# Side-chain swaps in a minibinder against a bacterial GIY-YIG nuclease family protein

Target sequence: MDGYYVYILASRRHGTLYVGVTNDLIRRVYEHREKLLKSFTSRHDVTRLVYFETFDDPLSAITREKQIKGWKRDYKVNIIEQSNPYWTDLYPTLV

Starting binder sequence: SRAEKARLLKKVKSKREEVKDLAEKTENAKLRYKGKAAFAIAKLLPTKKALKKLEEVIEELKAQ

Backbone model:
């Protein structure tokens, strides 16, 4: 998949959230799930891919990531639930 | 074209409702999860990819 992605990981439904940006969504989420990154997500089991957005250019993606990171938790929960009310892990469907 | 895009979006919306209904009725836990995932991801993918994924999962749900 070509492009840039802003994504949200969750530890569980209404759990701990992590917002990231990448040019390779499948690989980046795999790295989080396998704890290949010594990061916040590996320490707190924040590995469920619950939301993502696709962009043609990196500046748009980076700008969006910063915007979402700054949102109150309720706003993040709202955009997740608009498409994914069950907080279903989307990663297996991508691969 | 805008007309073709609108038609595809309407079809995706219809298929999202269908996969949701099938997933809620199935007794197969793996297919139920897969249907719920397709319902969610179809709103996040490009329209043509979303439609393809929905049709694939609907076929699996109907084939059991």
């Amino acid at each position: 998949m070509d492009g840039y992605y802003v994504y949200i990981l969750a530890s569980r439904r209404h759990g701990t959230l992590y917002v990231g940006v990448t040019n390779d969504l499948i690989r980046r989420v795999y790295e989080h799930r396998e704890k290949l990154l010594k990061s916040f997500t590996s320490r707190h089991d924040v590995t469920r891919l619950v939301y993502f957005e696709t962009f043609d250019d990196p500046l748009s993606a980076i700008t969006r990531e910063k915007q979402i990171k700054g949102w109150k938790r309720d706003y993040k929960v709202n955009i997740i639930e608009q498409s994914n009310p069950y907080w279903t892990d989307l990663y297996p469907t991508l691969v | 074209s805008r007309a073709e895009k609108a038609r595809l979006l309407k079809k995706v919306k219809s298929k999202r409702e269908e996969v949701k209904d099938l997933a809620e009725k199935t007794e197969n836990a793996k297919l139920r999860y897969k249907g719920k995932a397709a319902f969610a991801i179809a709103k996040l993918l490009p329209t043509k990819k979303a439609l393809k994924k929905l049709e694939e999962v609907i076929e699996e749900l109907k084939a059991q």

All structures and binding effects described here came from computation, not measurement.

## p.Tyr33Lys + p.Leu44Arg + p.Leu45Phe + p.Lys53Glu

This variant was predicted to engage the target less strongly than the starting design, which remained the reference. It could not be placed reliably, so its contacts were unknown. Binder Leu44 had rested against target Tyr51, Phe52 and Ser83, and a charged arginine may have suited that largely aromatic patch poorly, although no swap was isolated.

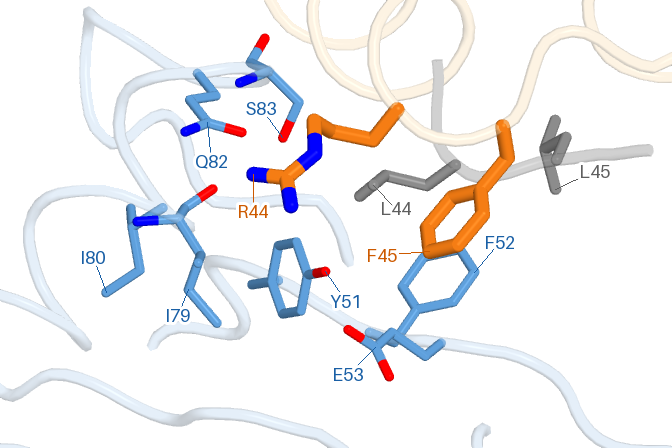
Binder p.Leu44Arg + p.Leu45Phe, overlaid on the reference pose near target Tyr51, Phe52 and Ser83, with old side chains gray, new ones orange and target residues blue. Throughout, dashed lines are the polar contacts of just the one model drawn; the description keeps to bonds found in a majority of the models.

## p.Tyr33Asp

The p.Tyr33Asp variant was expected to show far stronger binding and became the reference. In the binder's second helix, Tyr33 had packed against target Thr88 and hydrogen-bonded to the backbone of target Asp89. Aspartate only grazed Thr88, but binder Lys34, Lys36 and Ala37 gained packing on target Thr93, Thr88 and Leu90, respectively. Removing the bulky ring may have let the helix settle closer, and the new charge may also have mattered.

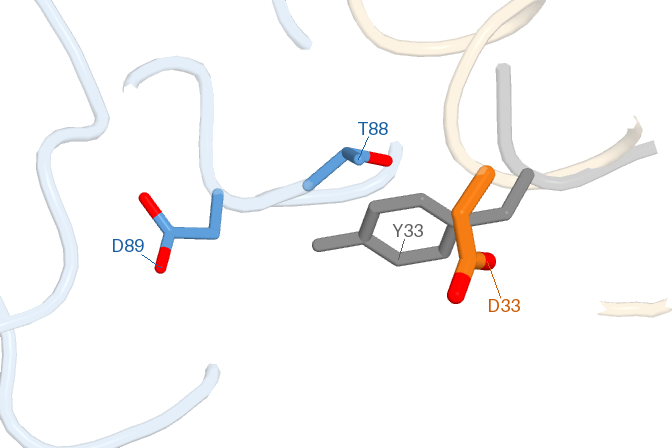
Binder p.Tyr33Asp beside target Thr88 and Asp89.

## p.Lys36Glu

Modelled binding after p.Lys36Glu was far worse than that of the reference, and the swap was dropped. Glutamate kept lysine's packing on target Tyr86 and Thr88 and even added a hydrogen bond to Thr88. The contacts therefore did not explain the loss, which may have reflected the charge reversal.

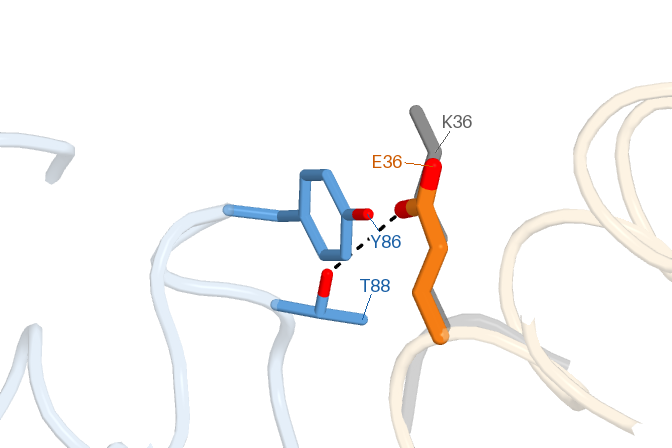
Binder p.Lys36Glu beside target Tyr86 and Thr88.

## p.Lys20Leu + p.Ala37Tyr + p.Ala38Asn

Under these swaps, predicted affinity fell sharply, and the reference stood. No dependable complex emerged. Binder Lys20 and Ala38 had only brushed the target, whereas Ala37 had nestled against target Leu90 and Thr93. A tyrosine there might not have fitted, though the other swaps could have contributed.

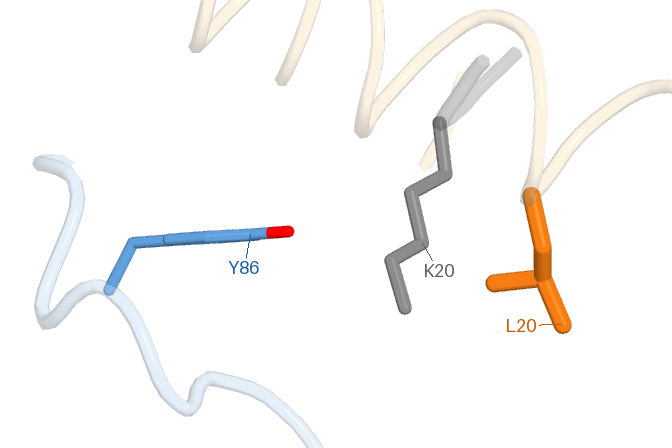
Binder p.Lys20Leu, overlaid on the reference pose near target Tyr86.

## p.Asp33Glu + p.Ala40Thr + p.Leu45Lys

Introduced into the reference, these swaps produced essentially no net change in computed binding and were not kept. Binder Glu33, Thr40 and Lys45 formed hydrogen bonds to target Thr88, the Ser83 backbone and Tyr5, respectively. Meanwhile, binder Lys34 and Lys53 lost interactions with target Thr93, and binder Phe39 lost its packing on target Pro85. The gains and losses plausibly cancelled.

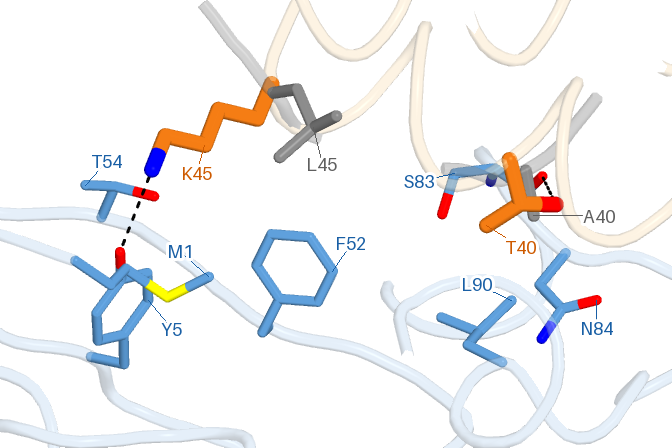
Binder p.Ala40Thr + p.Leu45Lys near target Tyr5, Phe52, Ser83, Asn84 and Leu90.

## p.Glu24Ser + p.Lys34Arg + p.Ala40Gly

In the model, this variant engaged the target far less strongly than the reference and was set aside. Binder Ala40 had packed against target Asn84, which glycine scarcely reached. Binder Arg34 only skimmed target Thr93, and binder Ala37 lost its packing on target Leu90 and Thr93. Glycine removes a methyl group and tends to loosen helices, making it a plausible but unproven cause.

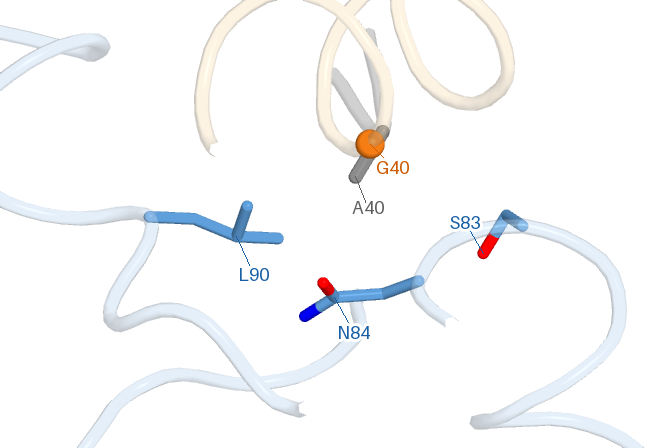
Binder p.Ala40Gly near target Ser83, Asn84 and Leu90.

## p.Ala37Lys + p.Ile41Tyr + p.Leu44Ala + p.Lys49Ala

This variant was expected to bind far more weakly, leaving the reference unchanged. Its position on the target was uncertain. Binder Ile41 had contacted target Phe52, Leu90, Thr93 and Leu94, with binder Ala37 and Leu44 packing on either side. Resizing all three probably spoiled the fit of this nonpolar face.

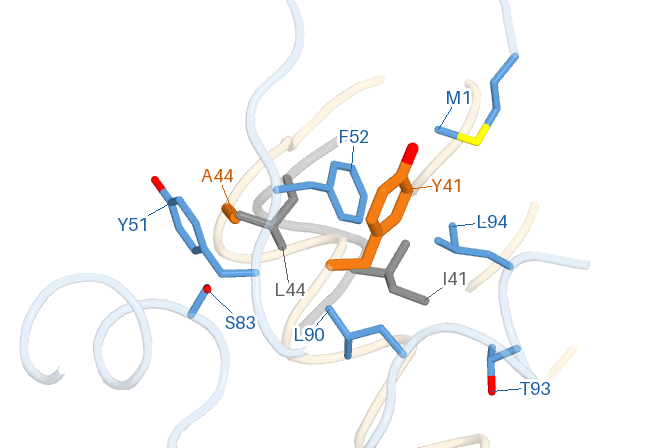
Binder p.Ile41Tyr + p.Leu44Ala, overlaid on the reference pose near target Tyr51, Phe52, Leu90 and Leu94.

## p.Lys34Asn + p.Lys36Val + p.Ala37Leu + p.Leu44Val

Predicted binding after these swaps was far worse, and they were discarded. All four original binder residues had packed against the target, and no reliable arrangement replaced theirs. Lost positive charge, crowding at binder position 37 and shorter reach at 44 were all possible causes.

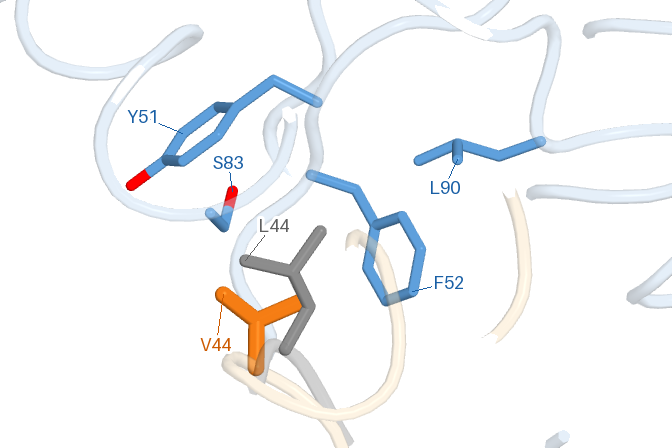
Binder p.Leu44Val, overlaid on the reference pose near target Tyr51, Phe52 and Ser83.

## p.Lys20Met + p.Phe39Tyr + p.Leu45Phe

With this combination, computed affinity moved steeply downward, so the reference stayed. Binder Phe39 had lain against target Pro85, and the binder's loop residue Leu45 against target Phe52. A rigid ring at 45 may have fitted less well than leucine, but without a trustworthy structure the cause remained open.

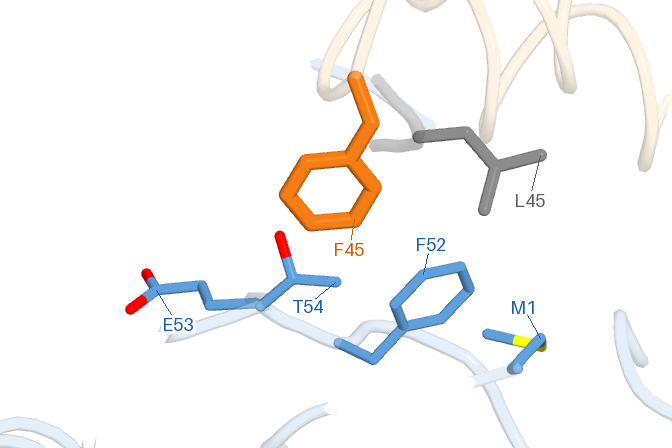
Binder p.Leu45Phe, overlaid on the reference pose near target Phe52 and Thr54.

## p.Leu44Ser

On its own, p.Leu44Ser produced a large loss in predicted binding and was rejected. Serine still touched target Phe52 and hydrogen-bonded to its backbone, while its own backbone bonded to target Thr54. However, leucine's packing on target Tyr51 and Ser83 was gone. The new polar bonds apparently could not replace a well-fitted hydrophobic side chain.

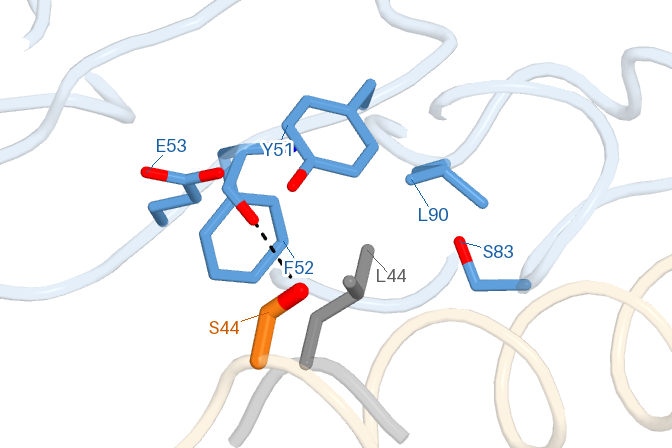
Binder p.Leu44Ser near target Tyr51, Phe52 and Ser83.

## p.Glu24Trp + p.Lys36Arg + p.Phe39Tyr

This variant was predicted to engage the target more strongly and became the reference, with Asp33 retained. Like their predecessors, binder Arg36 lay against target Tyr86 and Thr88, and binder Tyr39 against target Pro85. Binder Trp24 made no lasting contact. Arginine's flat, positive end group can stack on tyrosine, but the largely unchanged contacts singled out no swap.

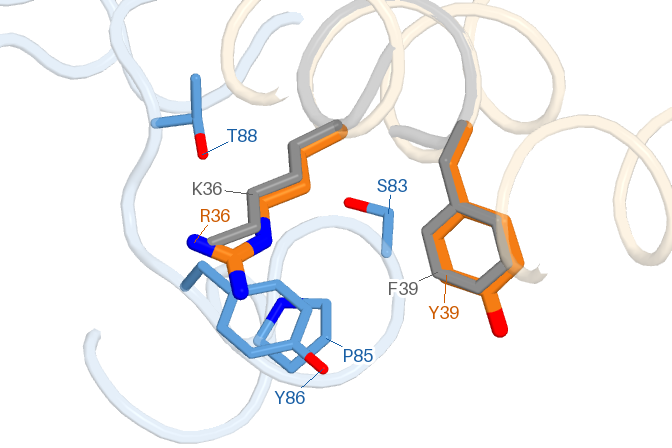
Binder p.Lys36Arg + p.Phe39Tyr near target Pro85, Tyr86 and Thr88.

## p.Ala38Met

The p.Ala38Met variant was expected to show weaker binding than the new reference and was not adopted. Methionine packed on target Thr93, which alanine had hardly reached, but binder Lys53 lost its packing on that residue. The longer side chain may have traded one contact for a less useful one.

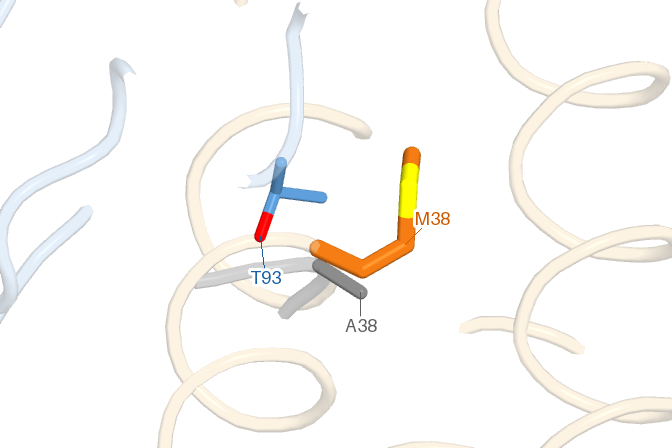
Binder p.Ala38Met beside target Thr93.

## p.Leu44Ile

Computed binding after p.Leu44Ile was far worse, so leucine stayed. The variant had no convincing placement on the target. Isoleucine matches leucine in size but branches nearer the backbone, which suggested that target Tyr51, Phe52 and Ser83 called for leucine's shape as well as its hydrophobicity.

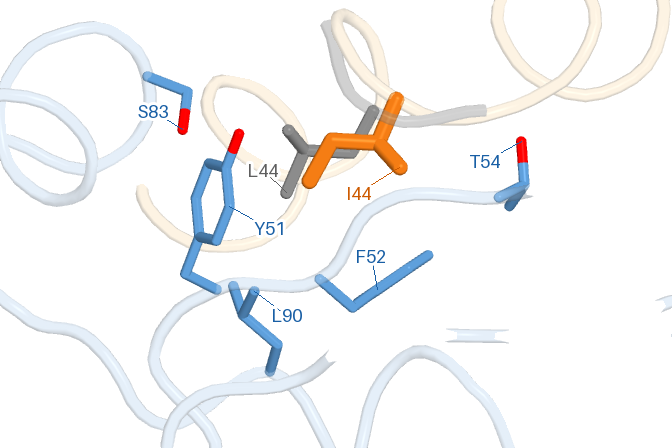
Binder p.Leu44Ile near target Tyr51, Phe52 and Ser83.

## p.Ala38Met + p.Tyr39Phe + p.Lys43Val + p.Ala50Thr

Under these swaps, predicted affinity moved upward, and all four entered the reference. Binder Met38 again packed on target Thr93 as binder Lys53 let go of it. Binder Val43 kept lysine's contact with target Ser83, and binder Ala40 gained packing on target Leu90. Binder Phe39 left target Pro85, while binder Thr50 made no steady contact. Because Met38 alone had been unfavorable, the gain seemed to depend on the accompanying swaps, perhaps through a subtle reseating of the helix.

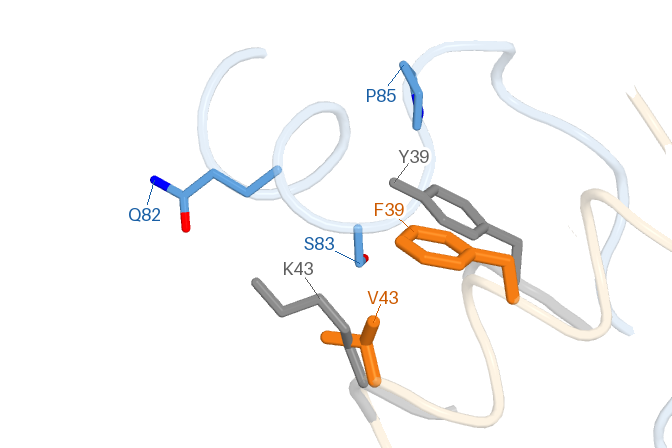
Binder p.Tyr39Phe + p.Lys43Val near target Gln82, Ser83 and Pro85.

## p.Asp33Leu

Introduced into this reference, p.Asp33Leu produced a large loss in modelled binding and was dropped. Aspartate had made only glancing contact with target Thr88, and the variant could not be positioned with confidence, so contacts offered little explanation. Together with the tyrosine and glutamate results, this suggested a preference for an acidic side chain there.

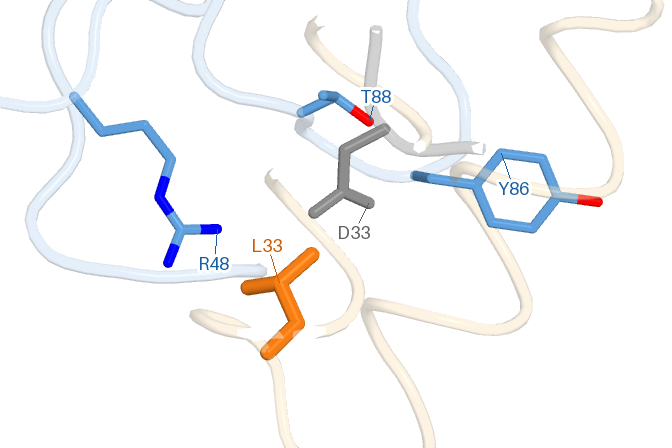
Binder p.Asp33Leu, overlaid on the reference pose near target Arg48, Tyr86 and Thr88.

## p.Ala37Pro + p.Ala40Leu + p.Leu45His

This variant was computed to engage the target far less strongly, and the reference held. No credible bound structure was obtained. Binder Ala37 and Ala40 had both sat against target Leu90. Proline could have distorted the helix, leucine could have crowded that surface, and histidine offered target Phe52 a more polar partner, but these effects were not separated.

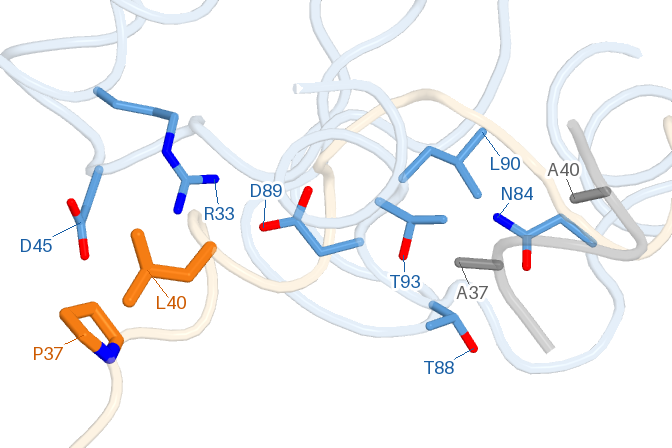
Binder p.Ala37Pro + p.Ala40Leu, overlaid on the reference pose near target Asn84, Leu90 and Thr93.

## The final design

The best design overall was the last reference, which carried p.Glu24Trp + p.Tyr33Asp + p.Lys36Arg + p.Ala38Met + p.Lys43Val + p.Ala50Thr, with position 39 back at phenylalanine. It was predicted to bind far better than the start, through a confidently modelled interface.

Final binder sequence: SRAEKARLLKKVKSKREEVKDLAWKTENAKLRDKGRAMFAIAVLLPTKKTLKKLEEVIEELKAQ

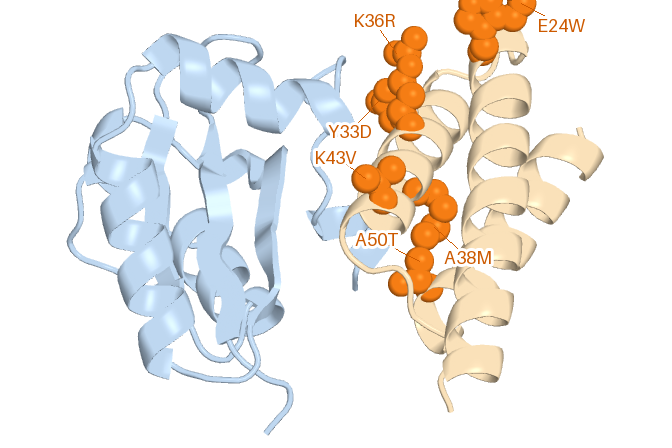
The whole final complex, with the target pale blue, the binder pale orange and side chains that differ from the start as orange spheres.

## What this target wants from a binder

The predictions favored a closely fitted, mostly nonpolar face on the binder's second helix. Binder Leu44 covered target Tyr51, Phe52 and Ser83, and neither serine nor isoleucine could replace it. Binder Ile41 met target Leu90, Thr93 and Leu94, while binder Leu45 reached target Phe52 from the adjoining loop. Small residues appeared to suit binder positions 37 and 40, beside target Leu90, although that evidence came from combined swaps.

Around this core, the predictions favored aspartate at binder position 33 and a long, positive side chain at 36, against target Tyr86 and Thr88. Binder Met38 and Val43, on target Thr93 and Ser83 respectively, were favored only as part of a combination. The changes to avoid were bulky uncharged residues at binder position 33, a negative charge at 36, a reshaped side chain at 44, and probably bulk or helix breakers at 37 and 40. Extra hydrogen bonds did not improve predicted binding when they came at the cost of packing.